User: What chemical problem does this site pose? The target is a bacterial PIN-family toxin from a toxin-antitoxin system, and the binder is a 78-residue minibinder.

Target sequence: MPRSAVVDTSVLVSAFLFPNSVPGRVLALADQGVYALHFSPIILEEFSRSLRNPRLIKTYPYTEESVNQWLDDLHKIGSLFLKPLAELDPVCRDPDDDHVIAAALAVEADTIVTGDKDLLVLAQYQQIRILTARDFLDEIE

Starting binder: SEEEEREIRKLIFEAFTLLFENIEKARKEGGDSERKEFVKKQYAMLVSLIKKVASGDADFEELRKDLKELISEMKEFQ

Here is the predicted structure of the unmutated complex.
Amino acid sequence: MPRSAVVDTSVLVSAFLFPNSVPGRVLALADQGVYALHFSPIILEEFSRSLRNPRLIKTYPYTEESVNQWLDDLHKIGSLFLKPLAELDPVCRDPDDDHVIAAALAVEADTIVTGDKDLLVLAQYQQIRILTARDFLDEIE
Amino acid sequence: SEEEEREIRKLIFEAFTLLFENIEKARKEGGDSERKEFVKKQYAMLVSLIKKVASGDADFEELRKDLKELISEMKEFQ
């Protein structure tokens, strides 16, 4: 069975801004069918909110058209899952990150791919490994 | 059903696309509060629907209906 991963907002934003980066390569492998990419509606909302951040807009010259194209690509590349998130006692130092773990449990993903230090510090939750985009890429390439 | 889920995924992506388009129009227009207030209401509605999905409180028939209404309102806004 192919590997499966929940990819969080940090990796999606990096892949959007830097398609030739390691996060961009991770998304390209999902497009090629190398692994199953999942994200929750909450992760999609966080991605959208991140792209409205004035600091990001000021730094990077992306357009409405490029965002809409990326949303189309993401819709085709990955699976937006609609199942309820798993209920968790607090896990992360930042409780706003617990939904990523809850999503991975709900879809039974084997991996969380993230750049978030609060998730990475856990290294693992149950059978779910928590990896950087680089570490994940090194395993599936 | 898989057909219902497929349609709801499509509607969620379409809602985010239209919402982002209206946010960018409001930003380009500057100053005007009418489009900004409309977007604030529509964004809150979309977030509410997303939270219902996450919590398991969503009925897919109602969710589809609510998403279609949200999309229709965003398309008709002047």

Advisor: The site mixes greasy side chains with acidic and basic ones, so a binder must cover nonpolar surface without stranding charges away from water. All structures and binding changes here are computed, and none is confirmed by measurement.

User: The starting design is the first incumbent, the best so far. What happens with binder edits Arg9 to Met, Glu21 to Asp, Lys28 to Met and Val47 to Met?

Advisor: They bring a large predicted loss. No reliable pose emerges, so blame cannot be assigned. In the incumbent, Arg9 hydrogen-bonds to the backbone of target Leu80, which methionine's side chain cannot do, and Glu21 hydrogen-bonds to target Asn68.

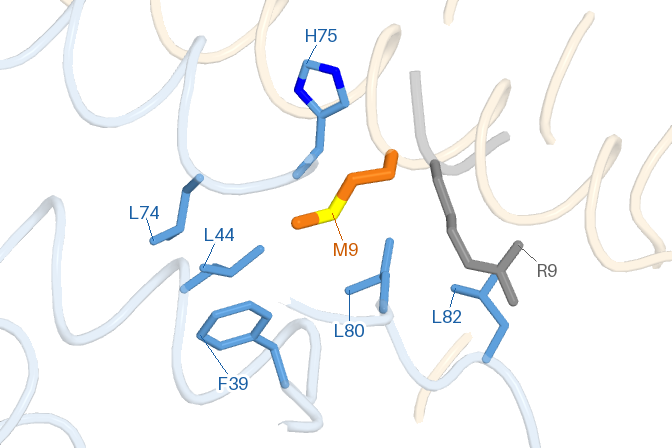
Arg9 to Met near target Leu80 and Leu82, with the old side chain gray, the new one orange and target residues blue. Dashes in these pictures mark polar contacts in a single prediction; the text counts only contacts that most of the models share.

User: What about Phe16 to Val alone?

Advisor: Computed binding goes down sharply, and the binder's placement becomes uncertain. Phe16, on the first helix, lies against target Leu44, Glu45 and Ser48. Valine is probably too short to cover that surface.

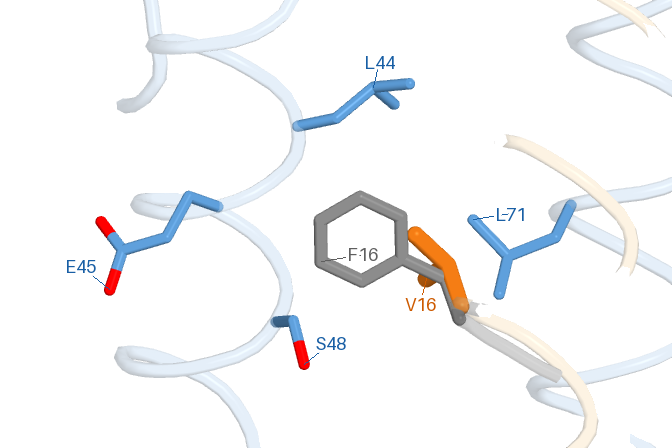
Phe16 to Val with target Leu44, Glu45 and Ser48.

User: And Val47 to Lys, on the second helix?

Advisor: This is predicted to boost binding, and it becomes the incumbent. Both side chains rest against target Glu45, with no salt bridge appearing. A longer side chain with a polar tip may suit that acidic neighbor better than a greasy stub.

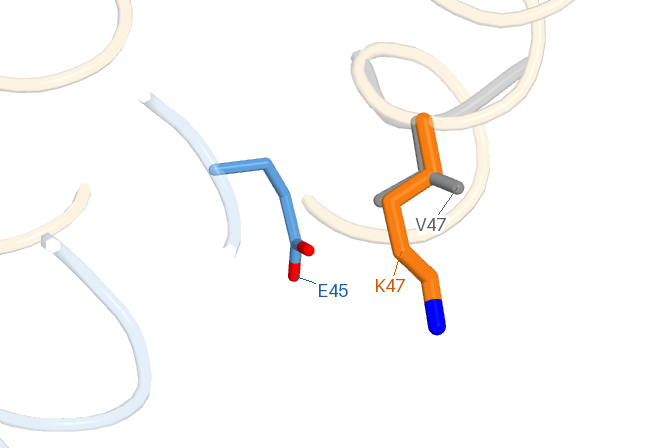
Val47 to Lys beside target Glu45.

User: How do Phe13 to Lys, Ile23 to Ala, Tyr43 to Pro and Phe60 to Tyr fare together?

Advisor: They score about level with the incumbent, which stays. Phe13 sits among target Phe39, Leu44, Leu71, Leu74, His75 and Leu80, whereas lysine keeps His75 and forms a salt bridge with Asp72. Pro43 gives up hydrogen bonds to target Glu45 and Arg52, and the other edits loosen their contacts. The salt bridge may compensate, but the contacts do not fully explain the tie.

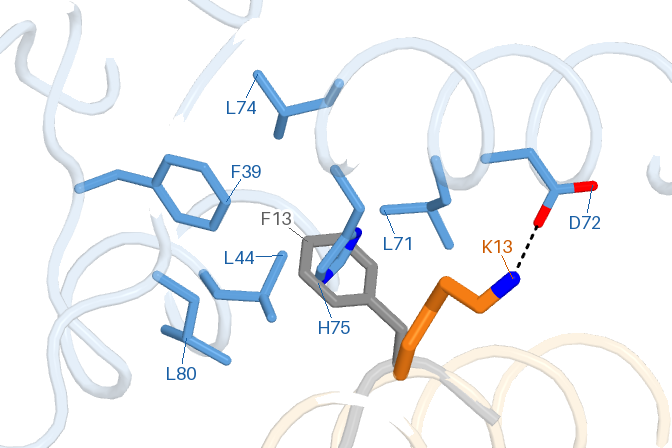
Phe13 to Lys with target Phe39, Leu71, Asp72 and His75.

User: What does Ile8 to Val do?

Advisor: Predicted binding holds steady, and the edit is dropped. The smaller valine still reaches target Leu82, though binder Ala54 loses touch with target Ile42.

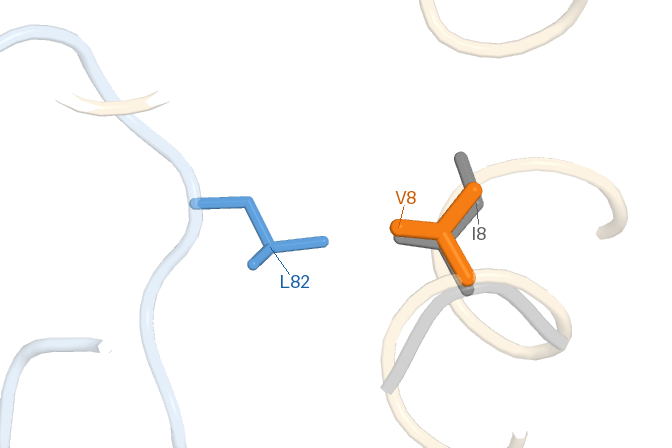
Ile8 to Val beside target Leu82.

User: What about Phe20 to Thr?

Advisor: It yields a predicted gain and is carried forward. The ring lies against target Arg52, Glu64 and Val67, while threonine meets Glu64 and Asn68. Binder Thr17 also gains a backbone hydrogen bond to Asn68. A small hydroxyl-bearing residue may let the first helix settle better on this largely polar patch.

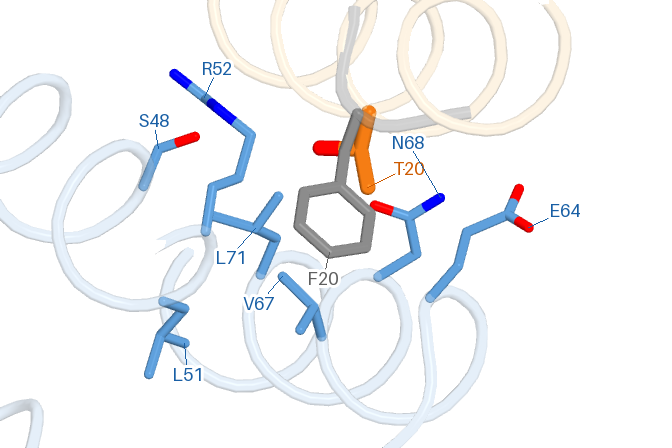
Phe20 to Thr with target Arg52, Glu64, Val67 and Asn68.

User: And Thr17 to Ala, Tyr43 to Pro, Ile50 to Val and Val53 to Ile?

Advisor: This design scores above the incumbent and replaces it, edits and all. Val50 adds target Ile42 and Glu45 to its Pro41 contact, and Ile53 reaches Pro41 as well as Leu82. Ala17 keeps the backbone bond to Asn68, while Pro43 gives up tyrosine's hydrogen bonds. Better packing along the second helix may outweigh that cost, but no edit can be credited individually.

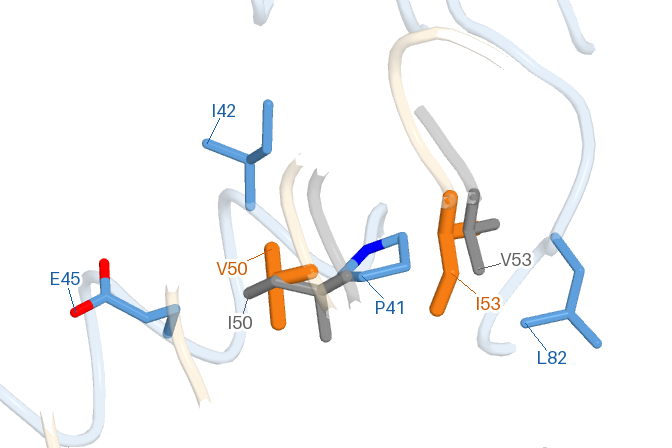
Val53 to Ile and Ile50 to Val with target Pro41, Ile42, Glu45 and Leu82.

User: What comes of Phe13 to His, Thr20 to Asp, Glu21 to Asn and Ala54 to Tyr?

Advisor: Computed binding falls steeply, leaving no trustworthy pose. Asp20 would put a negative charge near target Glu64. Tyrosine might also crowd the spot where Ala54 nestles against target Ile42 and shares a backbone hydrogen bond with Leu85. These possibilities cannot be separated.

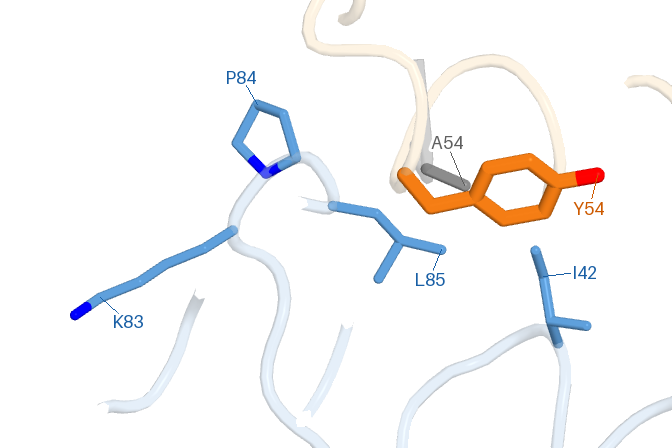
Ala54 to Tyr, overlaid on the earlier pose, with target Ile42, Pro84 and Leu85.

User: How about Arg9 to Ser, Phe13 to Lys, Glu24 to Ile and Leu49 to Ile?

Advisor: The design scores far below the incumbent. Lys13 again trades hydrophobic packing for a salt bridge to target Asp72. This time Ser9 also loses the bond to target Leu80, and binder Ala17 and Thr20 leave Asn68. Weakening several holds along one helix may be too much.

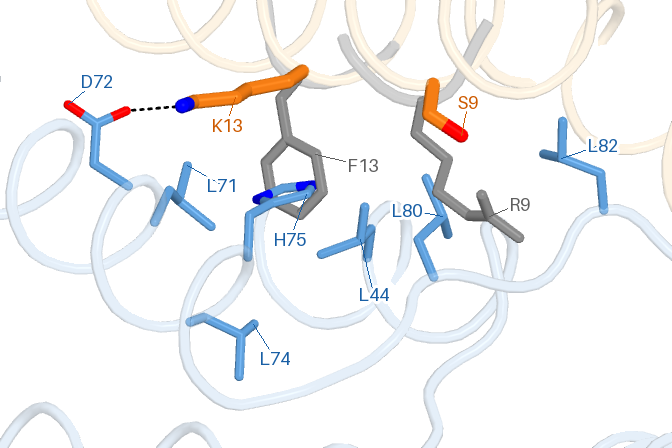
Phe13 to Lys and Arg9 to Ser with target Asp72, His75, Leu80 and Leu82.

User: What about Arg9 to Tyr, Ala17 to Leu, Glu21 to Tyr and Pro43 to Tyr?

Advisor: Together they are predicted to diminish binding greatly. Tyr9 hydrogen-bonds to the backbone of target Gly78 instead of Leu80, and Tyr43 bonds to Glu45 and Arg49. However, positions 17 and 21 both lose their hydrogen bonds to target Asn68. The added bulk may disturb the first helix's fit.

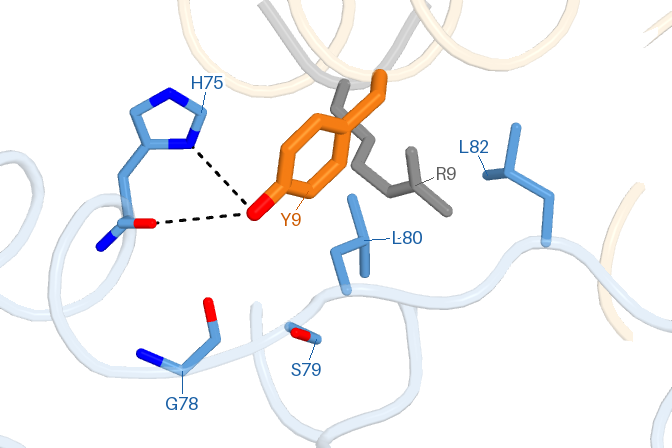
Arg9 to Tyr with target His75, Gly78 and Leu80.

User: And Ile12 to Leu?

Advisor: Computed binding is essentially unchanged, so Ile12 stays. Both isomers lean on target Leu80, which seems to accept either branching pattern.

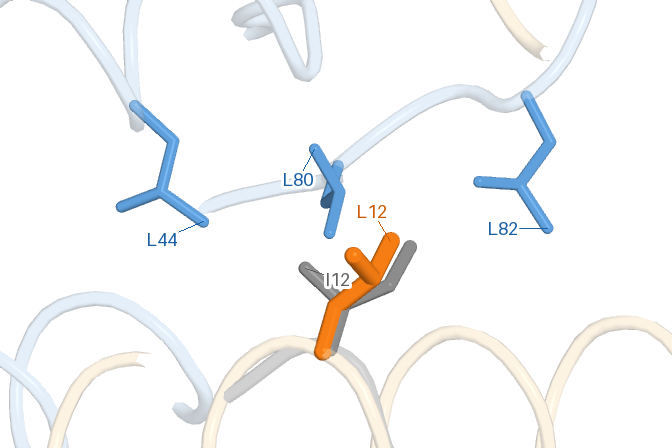
Ile12 to Leu with target Leu44, Leu80 and Leu82.

User: What does Ile53 to Trp do?

Advisor: The predicted loss is large, and the model cannot place the binder with confidence. Ile53 fits against target Pro41 and Leu82, where valine is also accommodated. Tryptophan's rigid double ring is probably too big.

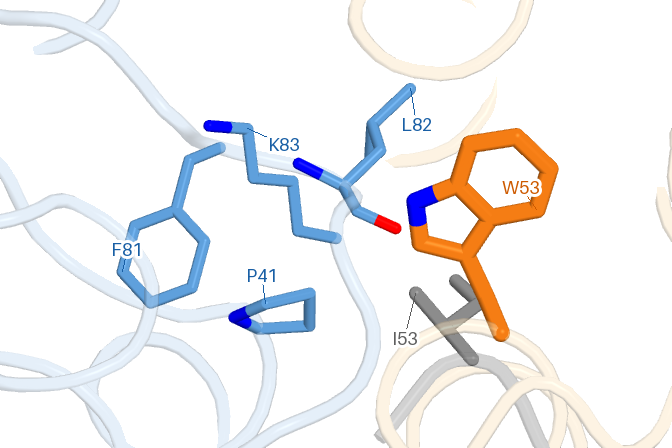
Ile53 to Trp, overlaid on the earlier pose, with target Pro41 and Leu82.

User: What about Arg27 to Tyr?

Advisor: Computed binding goes down. Neither side chain makes lasting contact with the target, so the contacts offer no explanation.

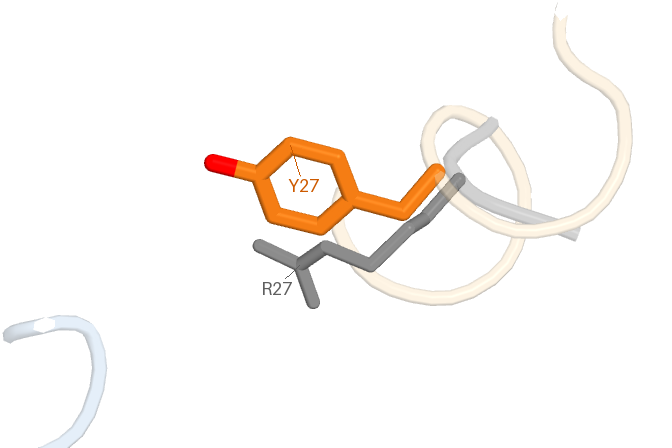
Arg27 to Tyr, with no target residue close enough to draw.

User: And Lys10 to Ala?

Advisor: It scores about the same and is not kept. Both residues only graze target His75, so the lysine probably adds little at this edge.

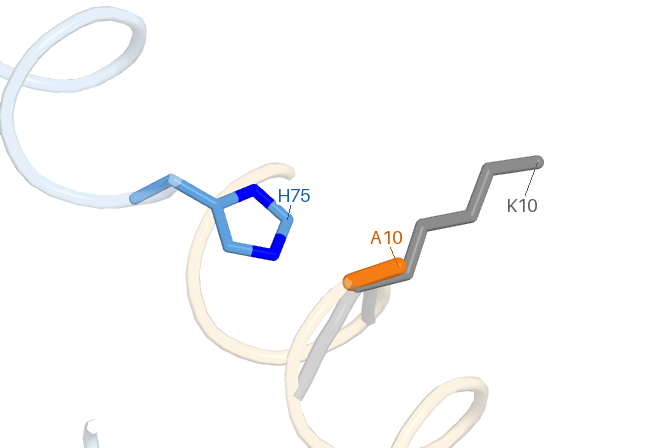
Lys10 to Ala near target His75.

User: How does Arg9 to Trp fare?

Advisor: It is predicted to diminish binding severely. Tryptophan spreads across target Ser40, Pro41, Leu44, Leu80, Phe81 and Leu82, but the hydrogen bond to Leu80's backbone disappears. Binder Ile12, Phe13 and Ala17 also lose contacts with target Leu80, Phe39 and Asn68, respectively. The ring seems to gain its packing at the expense of the rest of the helix.

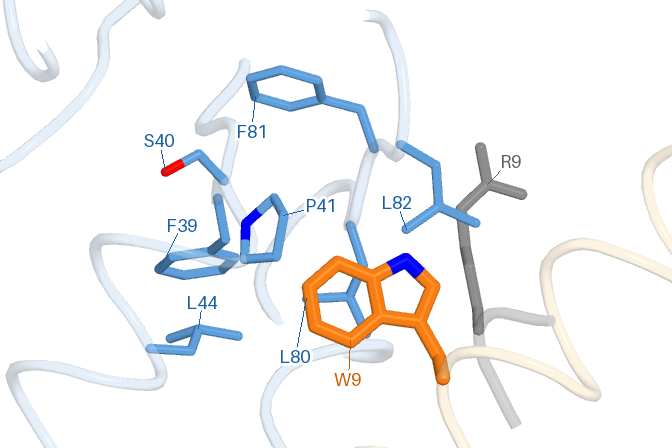
Arg9 to Trp with target Pro41, Leu44, Leu80 and Leu82.

User: What happens with Phe13 to Gly, Leu19 to Val, Gly56 to Ala and Phe60 to Leu?

Advisor: They score far below the incumbent, with no dependable pose. Gly13 would leave the hydrophobic patch around target Leu71 uncovered and could loosen the helix. Leu60 also removes a ring from target Leu82, so the cause remains open.

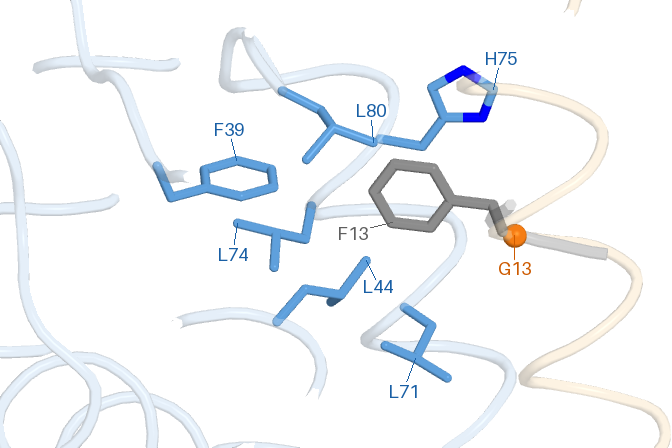
Phe13 to Gly, overlaid on the earlier pose, with target Phe39, Leu44, Leu71 and Leu80.

User: And Phe13 to Asn by itself?

Advisor: That single edit brings a large predicted loss and an unresolved pose. A short polar amide probably can neither cover the greasy surface as phenylalanine does nor reach target Asp72 as lysine does.

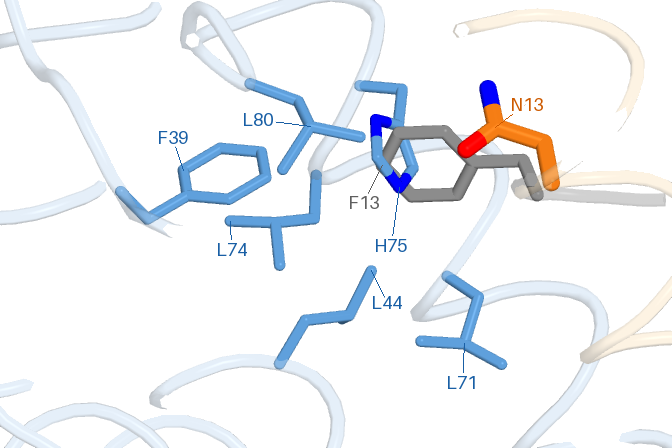
Phe13 to Asn with target Phe39, Leu44, Leu71 and His75.

User: What about Arg9 to Ala, Phe13 to Leu, Leu19 to Phe and Gly56 to Met?

Advisor: Computed binding drops heavily, and no convincing complex forms in the model. Ala9 cannot make arginine's bond to target Leu80, and Leu13 is greasy but smaller than the ring it replaces. Positions 19 and 56 also gain bulk at the interface's fringe, so leucine cannot be judged alone.

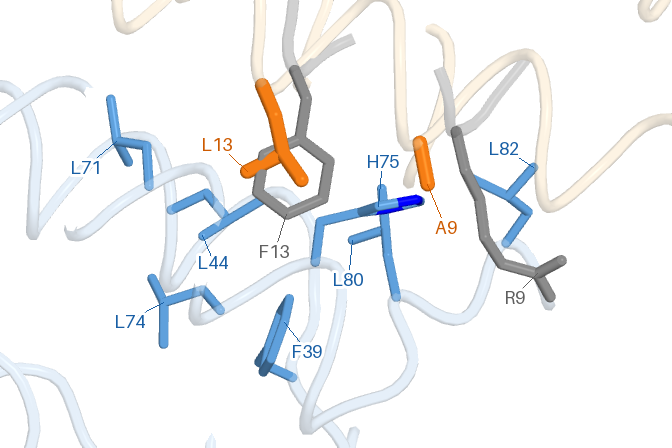
Phe13 to Leu and Arg9 to Ala with target Phe39, Leu71, Leu80 and Leu82.

User: And Lys47 to Gln?

Advisor: There is no clear predicted change, so Lys47 stays. Glutamine still rests on target Glu45 and removes the like-charge pairing with Arg49. Length and polarity may matter more here than charge, or lysine's attraction and repulsion may cancel.

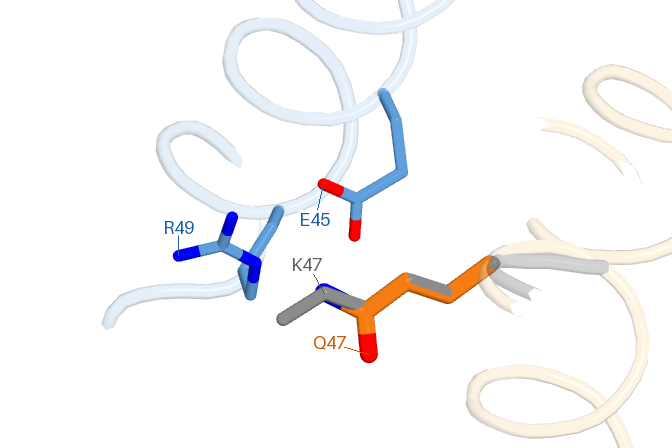
Lys47 to Gln with target Glu45 and Arg49.

User: Which design is best overall?

Advisor: The one carrying Thr17 to Ala, Phe20 to Thr, Tyr43 to Pro, Val47 to Lys, Ile50 to Val and Val53 to Ile. It scores far above the start, with a confidently predicted interface.

Final binder: SEEEEREIRKLIFEAFALLTENIEKARKEGGDSERKEFVKKQPAMLKSLVKKIASGDADFEELRKDLKELISEMKEFQ

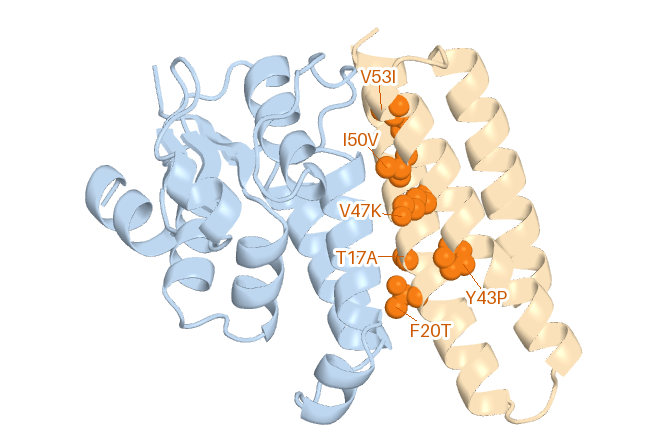
The final complex, with the target pale blue, the binder pale orange and side chains that differ from the start as orange spheres.

User: So what does this target want from a binder?

Advisor: On the first helix, the predictions favor Arg9 bonding to the backbone of target Leu80, Phe13 on the hydrophobic patch around Leu71, and Phe16 over Leu44, Glu45 and Ser48. Lys13 ties in one combination only. Positions 8 and 12 accept modest aliphatic changes, while small Ala17 and Thr20, alongside Glu21, suit the surface around target Asn68.

On the second helix, they favor a long polar residue at 47 beside target Glu45, moderate branched residues at 50 and 53 against Pro41, and alanine at 54 by Leu85.

They disfavor tryptophan at 9 or 53, valine at 16, asparagine at 13 and, for unclear reasons, tyrosine at 27. Above all, avoid bulk that gains local contact while unseating its neighbors.